User: What is the target, and where does the binder sit?

Expert: It is the malonate decarboxylase acyl carrier protein from Lentisphaerota, possibly just one domain of it. The binder, a nanobody, covers a helix, the edge of a neighbouring strand and the start of another helix.

User: Here is the target: MEHLEYEFREAGGETKARQSYVLTGVVASGNLEVLMQPKNLEGGCRFVIDTAAKGFAASWQAVLMDFMARFRPANLLVEINDHAASPAVVSLRLDQAYELLTGK

And the starting nanobody: EVQLVESGGGLVQPGGSLRLSCTTSTSLSAHTIVGWYRQAPGKQRELVASINRQGYILYADSMKGRFTISRDNARNTVFLEMNNLTTEDTAVYYCNALDRLTLDDFEQYWGQGTQVTVSS

In silico complex, binder last:
Amino acid sequence: MEHLEYEFREAGGETKARQSYVLTGVVASGNLEVLMQPKNLEGGCRFVIDTAAKGFAASWQAVLMDFMARFRPANLLVEINDHAASPAVVSLRLDQAYELLTGK
Amino acid sequence: EVQLVESGGGLVQPGGSLRLSCTTSTSLSAHTIVGWYRQAPGKQRELVASINRQGYILYADSMKGRFTISRDNARNTVFLEMNNLTTEDTAVYYCNALDRLTLDDFEQYWGQGTQVTVSS
Repeated sequence: MEHLEYEFREAGGETKARQSYVLTGVVASGNLEVLMQPKNLEGGCRFVIDTAAKGFAASWQAVLMDFMARFRPANLLVEINDHAASPAVVSLRLDQAYELLTGK
Repeated sequence: EVQLVESGGGLVQPGGSLRLSCTTSTSLSAHTIVGWYRQAPGKQRELVASINRQGYILYADSMKGRFTISRDNARNTVFLEMNNLTTEDTAVYYCNALDRLTLDDFEQYWGQGTQVTVSS
């Protein structure tokens, strides 16, 4: 089990949440659970990750950077419980959560 | 192959500041992430901060806002500004470049490291 915490301090974006939180996914082999919610972070975003797979910090950085580039979110707290999901599945769950949170 | 050269390390007193530089041998793609890691004696190497060419910046929570990463794309250089240093910041600081080759494949390149020592 590995625990990672990442902070994006500001990316110049905006998030208009339509709900107080979103919970997507499931903690099962090859999958992950994402809890996503608005939080006053001075325009930034914070990711808290618990993962069953060690040594993939580089993958997490790349996936999170891509998520930030796609949506330009702001004031977002994201908590992830991962059970060895692939980077593609992680990206899918993050996108699903954000789209549900904001209603697009 | 990408080559990374760090500079700017040295000896500094507690409360002081240092600016580290990492110069890459070539222009990097828009998706390449350049980051700073550090490794203190007896500890695992840990992320300090990273930045992509678009300017999105990721900080590891342990830095508590004392460090700032930036880049000068024209000079292929990434900087780490370290302020209010303490003895716990003593470590070898490594520059890293991370390329996402596919959705599931990544490649990393490391610099040689530069020593930062904070002591009275």

How should I read the results?

Expert: All structures and binding changes here are computed predictions, not observations. Numbering is sequential along each chain, not an antibody scheme. Replacements are always in the nanobody, and each design is compared with the working design, the best so far.

User: Take L58W/Y59F/L103I. In CDR2, L58 packs on target Y6 and F8, while Y59 pairs backbones with target E7 and touches R9. In CDR3, L103 touches target A88. Is this neutral for binding?

Expert: No, it is predicted to be very detrimental, and the starting sequence stays. No reliable pose emerges. Tryptophan may be too bulky against the target's aromatic rings, but the three replacements cannot be separated.

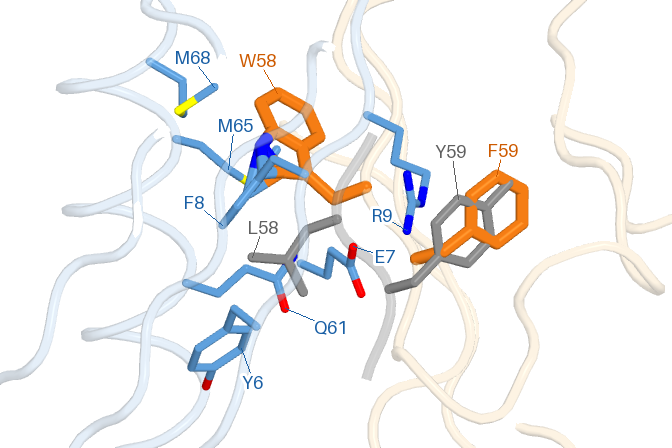
L58W/Y59F near target Y6, E7, F8 and R9, with old side chains gray, new ones orange and target residues blue. The close-ups each come from a single predicted structure, whose polar contacts are dashed; the discussion ignores those that don't recur across predictions.

User: CDR3's R100 forms a salt bridge with target D66. Does R100V impair binding?

Expert: No, predicted binding improves, and this becomes the working design. Valine packs on target A62, and binder L103 moves from target A88 to V63. Nonpolar packing on the helix may outweigh the lost salt bridge here.

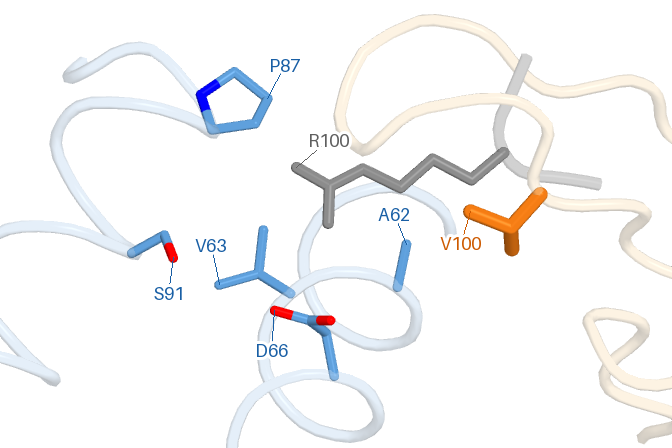
R100V near target A62, V63 and D66.

User: In CDR2, S50 hydrogen-bonds to target Q61, and I57 pairs backbones with target R9. L103 now packs on target A62, V63 and D66. Quick check on S50H/I57L/L103D: gain, loss or wash?

Expert: A large predicted loss, with no dependable pose. Aspartate could repel target D66, or histidine could crowd Q61, though neither is tested alone.

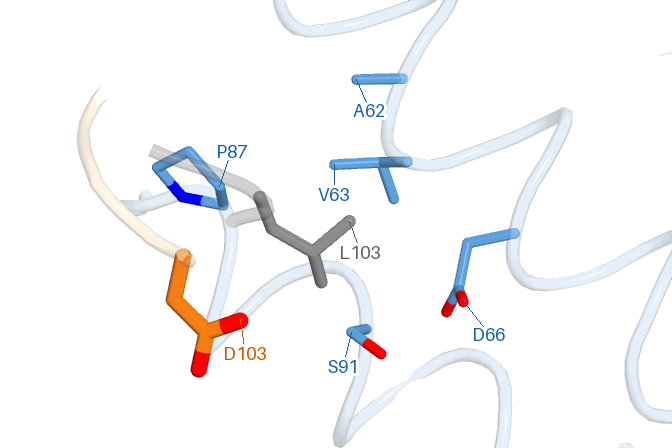
L103D laid onto the earlier design's pose, near target A62, V63 and D66.

User: CDR3's L98 touches target A58, and L103 lies on the same helix. Is L98I/L103R likely to make the binder stickier?

Expert: No, it is predicted to be less sticky. Isoleucine still touches target A58, but arginine sits on A88 instead of A62, V63 and D66. Giving up that helix packing may be the cost.

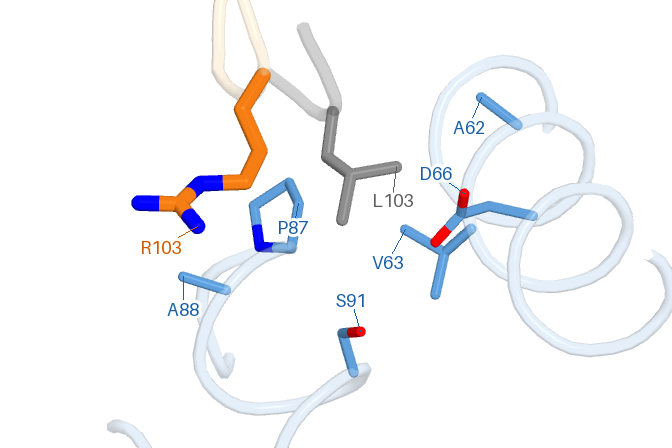
L103R near target A62, V63, D66 and A88.

User: CDR2's Y56 packs on target A11, M68 and A69, and hydrogen-bonds to R72 and the M68 backbone. L58 touches target Y6 and F8. Does Y56L/L58M bind more tightly?

Expert: Yes, it is predicted to, and both replacements carry forward. Leucine gives up the hydrogen bonds but packs on target F8, M65, M68 and A69. Methionine keeps Y6 and F8 and adds Q61. Together they seem to fit the greasy surface between strand and helix better.

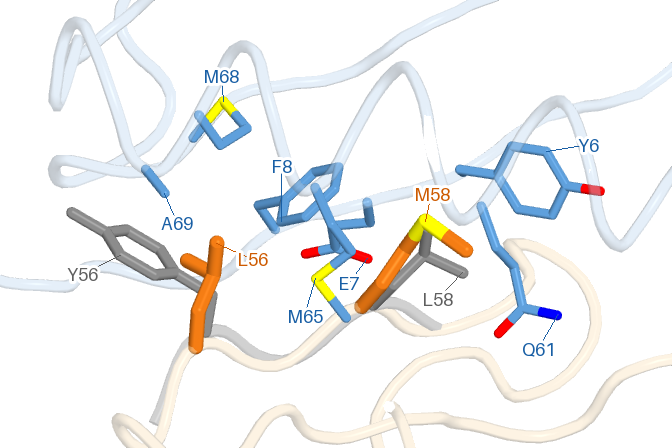
Y56L/L58M near target Y6, F8, Q61, M65, M68 and A69.

User: CDR2's N52 grazes target M65, Y59 lies along target E7 and R9, and L103 rests on the helix. Is N52W/Y59I/L103Q neutral?

Expert: No, the predicted harm is large. Tryptophan packs on target M65 and A69, isoleucine keeps the E7 backbone pairing but loses R9, and glutamine hydrogen-bonds to D66 and S91. These new contacts may not repay the packing lost at binder positions 59 and 103.

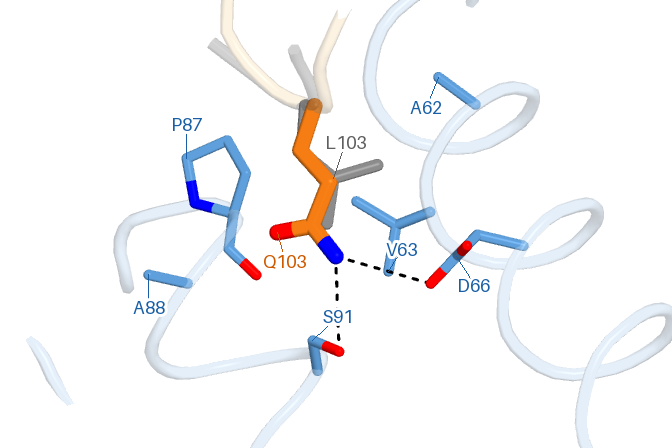
L103Q near target V63, D66 and S91.

User: L98 packs on target A58. Does L98R alone impair binding?

Expert: Yes, severely in the prediction. Arginine still touches target A58, while binder L103 loses target A62. The likely problem is a long, charged side chain on a nonpolar spot with no partner for its charge.

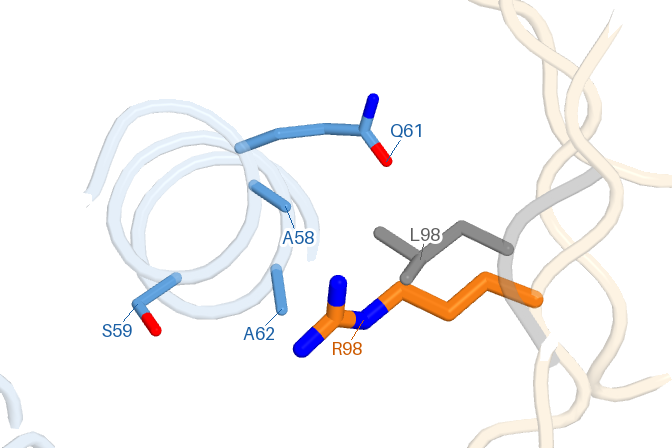
L98R near target A58 and A62.

User: M58 touches target Y6, F8 and Q61, V100 touches A62, and L103 touches A62, V63 and D66. M58L/V100R/L103G: gain, loss or wash?

Expert: A predicted loss. Leucine keeps the same partners and arginine regains the salt bridge to target D66, but glycine makes no lasting contact. Removing the side chain at binder position 103 is a plausible cause.

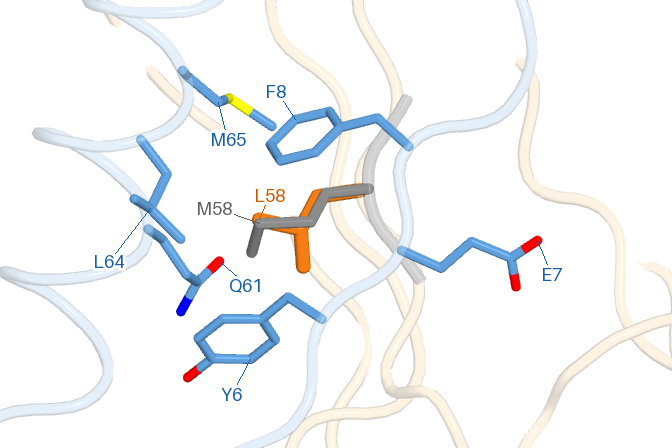
M58L near target Y6, F8 and Q61.

User: CDR2's G55 has no stable target contact, and V100 sits on target A62. Is G55N/V100R likely to be stickier?

Expert: No, predicted binding is about unchanged, so neither is kept. Asparagine also finds no partner. Arginine bonds with target D66 and S91, but lies near the positive R70, and binder L103 loses its helix contacts. These effects may cancel.

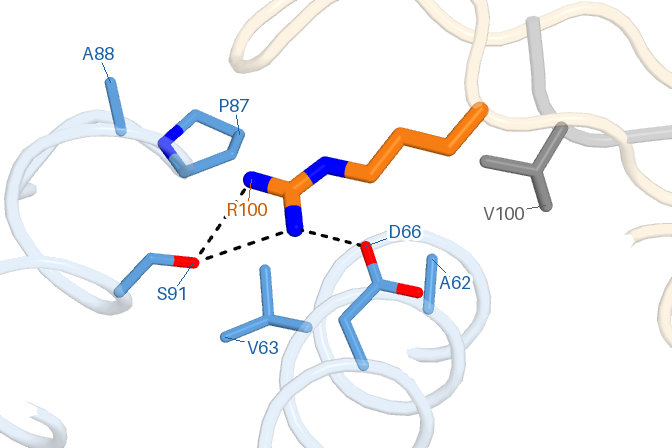
V100R near target A62, D66 and S91.

User: S50 hydrogen-bonds to target Q61, N52 grazes M65, and V100 touches A62. Does S50A/N52S/V100R bind more tightly?

Expert: Yes, predicted binding is tighter, and all three join the working design. Alanine packs on target Q61, and serine still only brushes M65. Arginine packs on V63, bridges to D66, and hydrogen-bonds to S91 and the P87 backbone. Binder M58 also reaches target M65. Since restoring arginine brings no gain in the other combinations, the smaller CDR2 residues may help the interface settle, though no replacement is isolated.

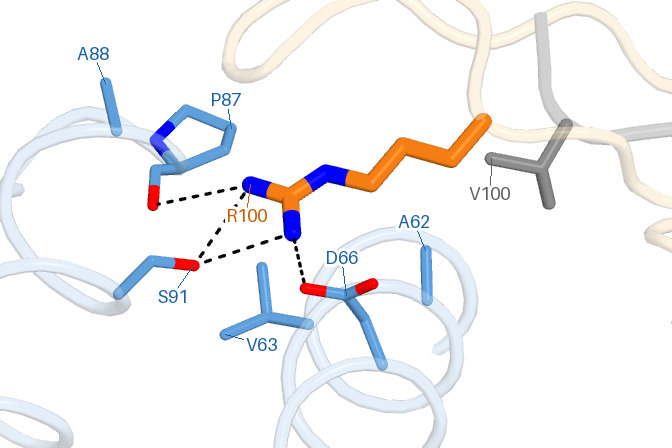
V100R near target V63, D66, P87 and S91.

User: A50 packs on target Q61, and L56 on F8, M65, M68 and A69. L103 now packs on target A88 and pairs backbones with it. Is A50S/L56I/L103P neutral?

Expert: No, it is predicted to be far worse. Isoleucine keeps its partners, but serine only skims target Q61 and M65, and proline hardly reaches P87. Proline has no backbone NH and restricts the loop, which may explain the lost A88 pairing.

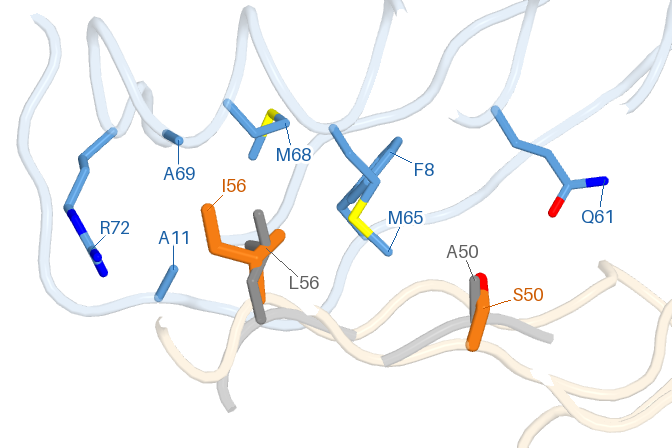
L56I/A50S near target F8, Q61, M65, M68 and A69.

User: I57 and Y59 pair backbones with target R9 and E7 respectively, and both pack on R9. L103 holds target A88. Does I57M/Y59F/L103I impair binding?

Expert: Yes, predicted binding weakens. Phenylalanine keeps tyrosine's contacts, but methionine loses the packing on target R9, and isoleucine loses the backbone bond to A88. Binder R100 also lets go of target V63 and S91, so branching near the backbone at position 103 may disturb CDR3.

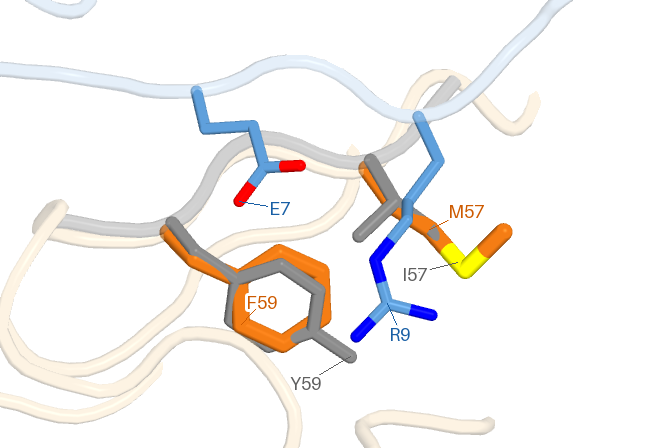
Y59F/I57M near target E7 and R9.

User: CDR1's G35 makes only faint contact with target Q61. G35S: gain, loss or wash?

Expert: A predicted loss. Serine hydrogen-bonds to target Q61, but binder Y37 loses its packing on target A58. There may be too little room for even a small side chain.

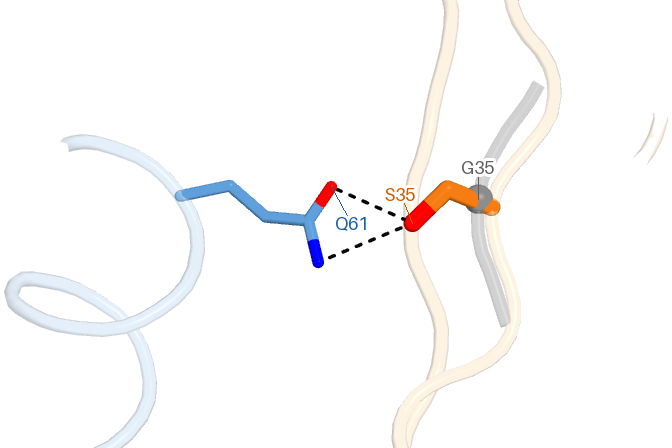
G35S near target Q61.

User: CDR3's F106 packs on target S59. Is F106Y likely to be stickier?

Expert: No, it is predicted to bind about the same and is not kept. Tyrosine touches target S59, A62 and P87, but its hydroxyl gains no hydrogen bond, so either ring seems to serve.

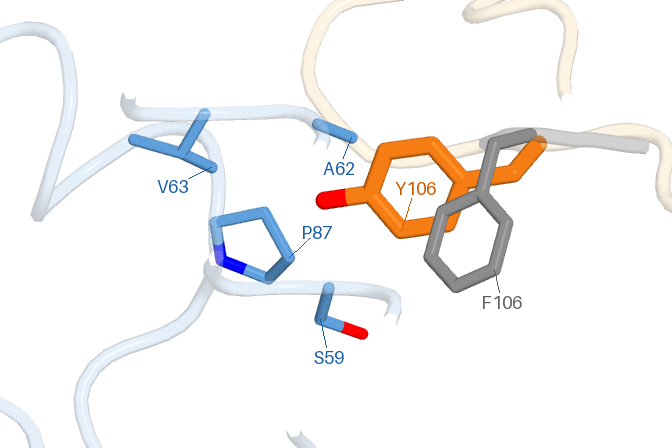
F106Y near target S59, A62 and P87.

User: CDR2's I51 just brushes target M65. Does I51A bind more tightly?

Expert: No, predicted binding is essentially unchanged, and isoleucine stays. Alanine is equally marginal at target M65, suggesting this side chain adds little to the interface.

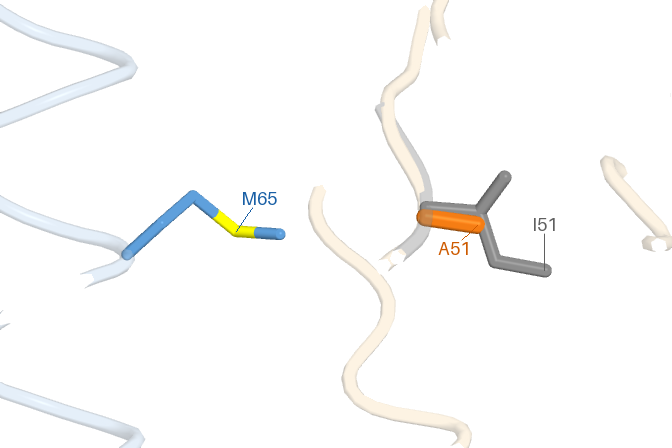
I51A near target M65.

User: S52 skims target M65, L56 covers F8, M65, M68 and A69, and L103 holds A88. Is S52N/L56I/L103P neutral?

Expert: No, it is predicted to be detrimental. Asparagine packs on target M65 and bonds to its backbone, and isoleucine keeps the same partners. Proline again loses A88, a possible cause, although both proline designs also carry L56I.

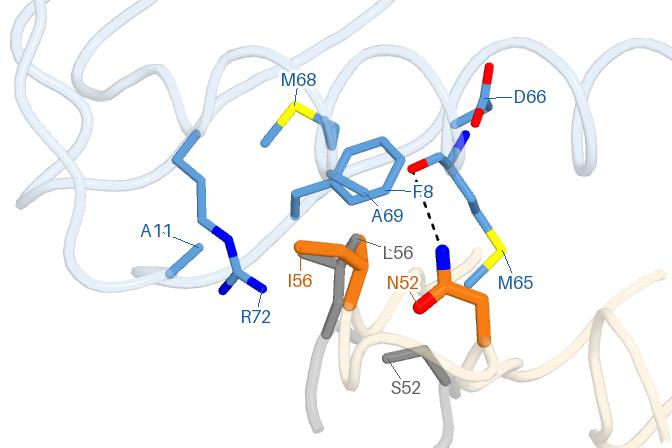
L56I/S52N near target F8, M65, M68 and A69.

User: Neither CDR1's V34 nor CDR2's R53 steadily touches the target, while L56 covers that same patch. Does V34M/R53N/L56Y impair binding?

Expert: Yes, predicted binding drops. Methionine and asparagine stay off the target. Tyrosine regains target A11 and the M68 backbone bond but loses F8 and M65. That supports a preference for leucine, though the other replacements could affect loop shape.

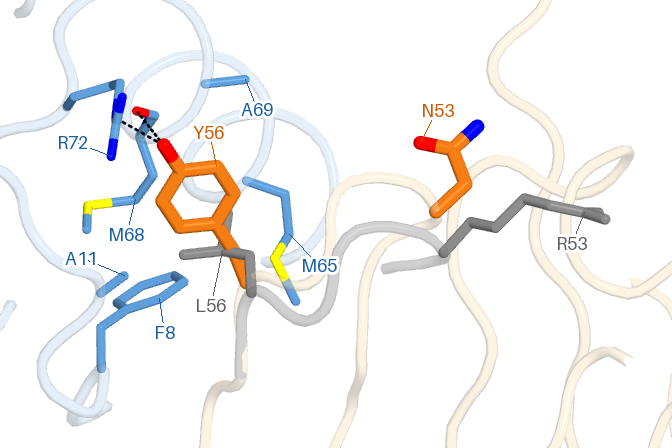
L56Y/R53N near target F8, A11, M65 and M68.

User: Which design is best overall?

Expert: The one carrying S50A/N52S/Y56L/L58M, with arginine back at position 100. It is predicted to bind far better than the start, with a confidently modelled interface.

Its sequence is: EVQLVESGGGLVQPGGSLRLSCTTSTSLSAHTIVGWYRQAPGKQRELVAAISRQGLIMYADSMKGRFTISRDNARNTVFLEMNNLTTEDTAVYYCNALDRLTLDDFEQYWGQGTQVTVSS

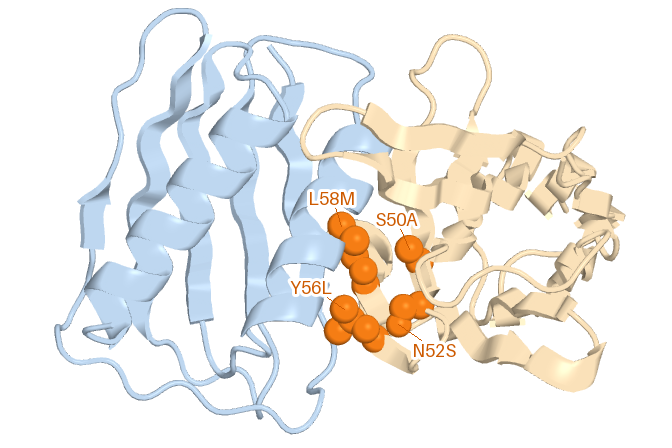
The whole final complex, with the target pale blue, the binder pale orange and side chains that differ from the start as orange spheres.

User: What does this target want from a binder?

Expert: The predictions favor aliphatic side chains, L56 and M58, over the target's Y6, F8, M65 and M68 surface. Beside them, binder I57, Y59 and D61 pair backbones with target R9, E7 and E5. Around target Q61, they favor small residues, G35 and A50, with binder Y37 supplying a hydrogen bond.

In CDR3, they favor nonpolar L98 on target A58 and A62, L103 on A88, and an aromatic ring at 106. R100 suits target D66 and S91 in the final setting, although valine does better in the starting one.

The clearest things to avoid are arginine at binder position 98 and serine at 35. Every design replacing L103 also fares worse, as do those with bulky rings at 50, 52 or 58, but always alongside other replacements. An added hydrogen bond is no guarantee of better predicted binding, especially when packing is lost.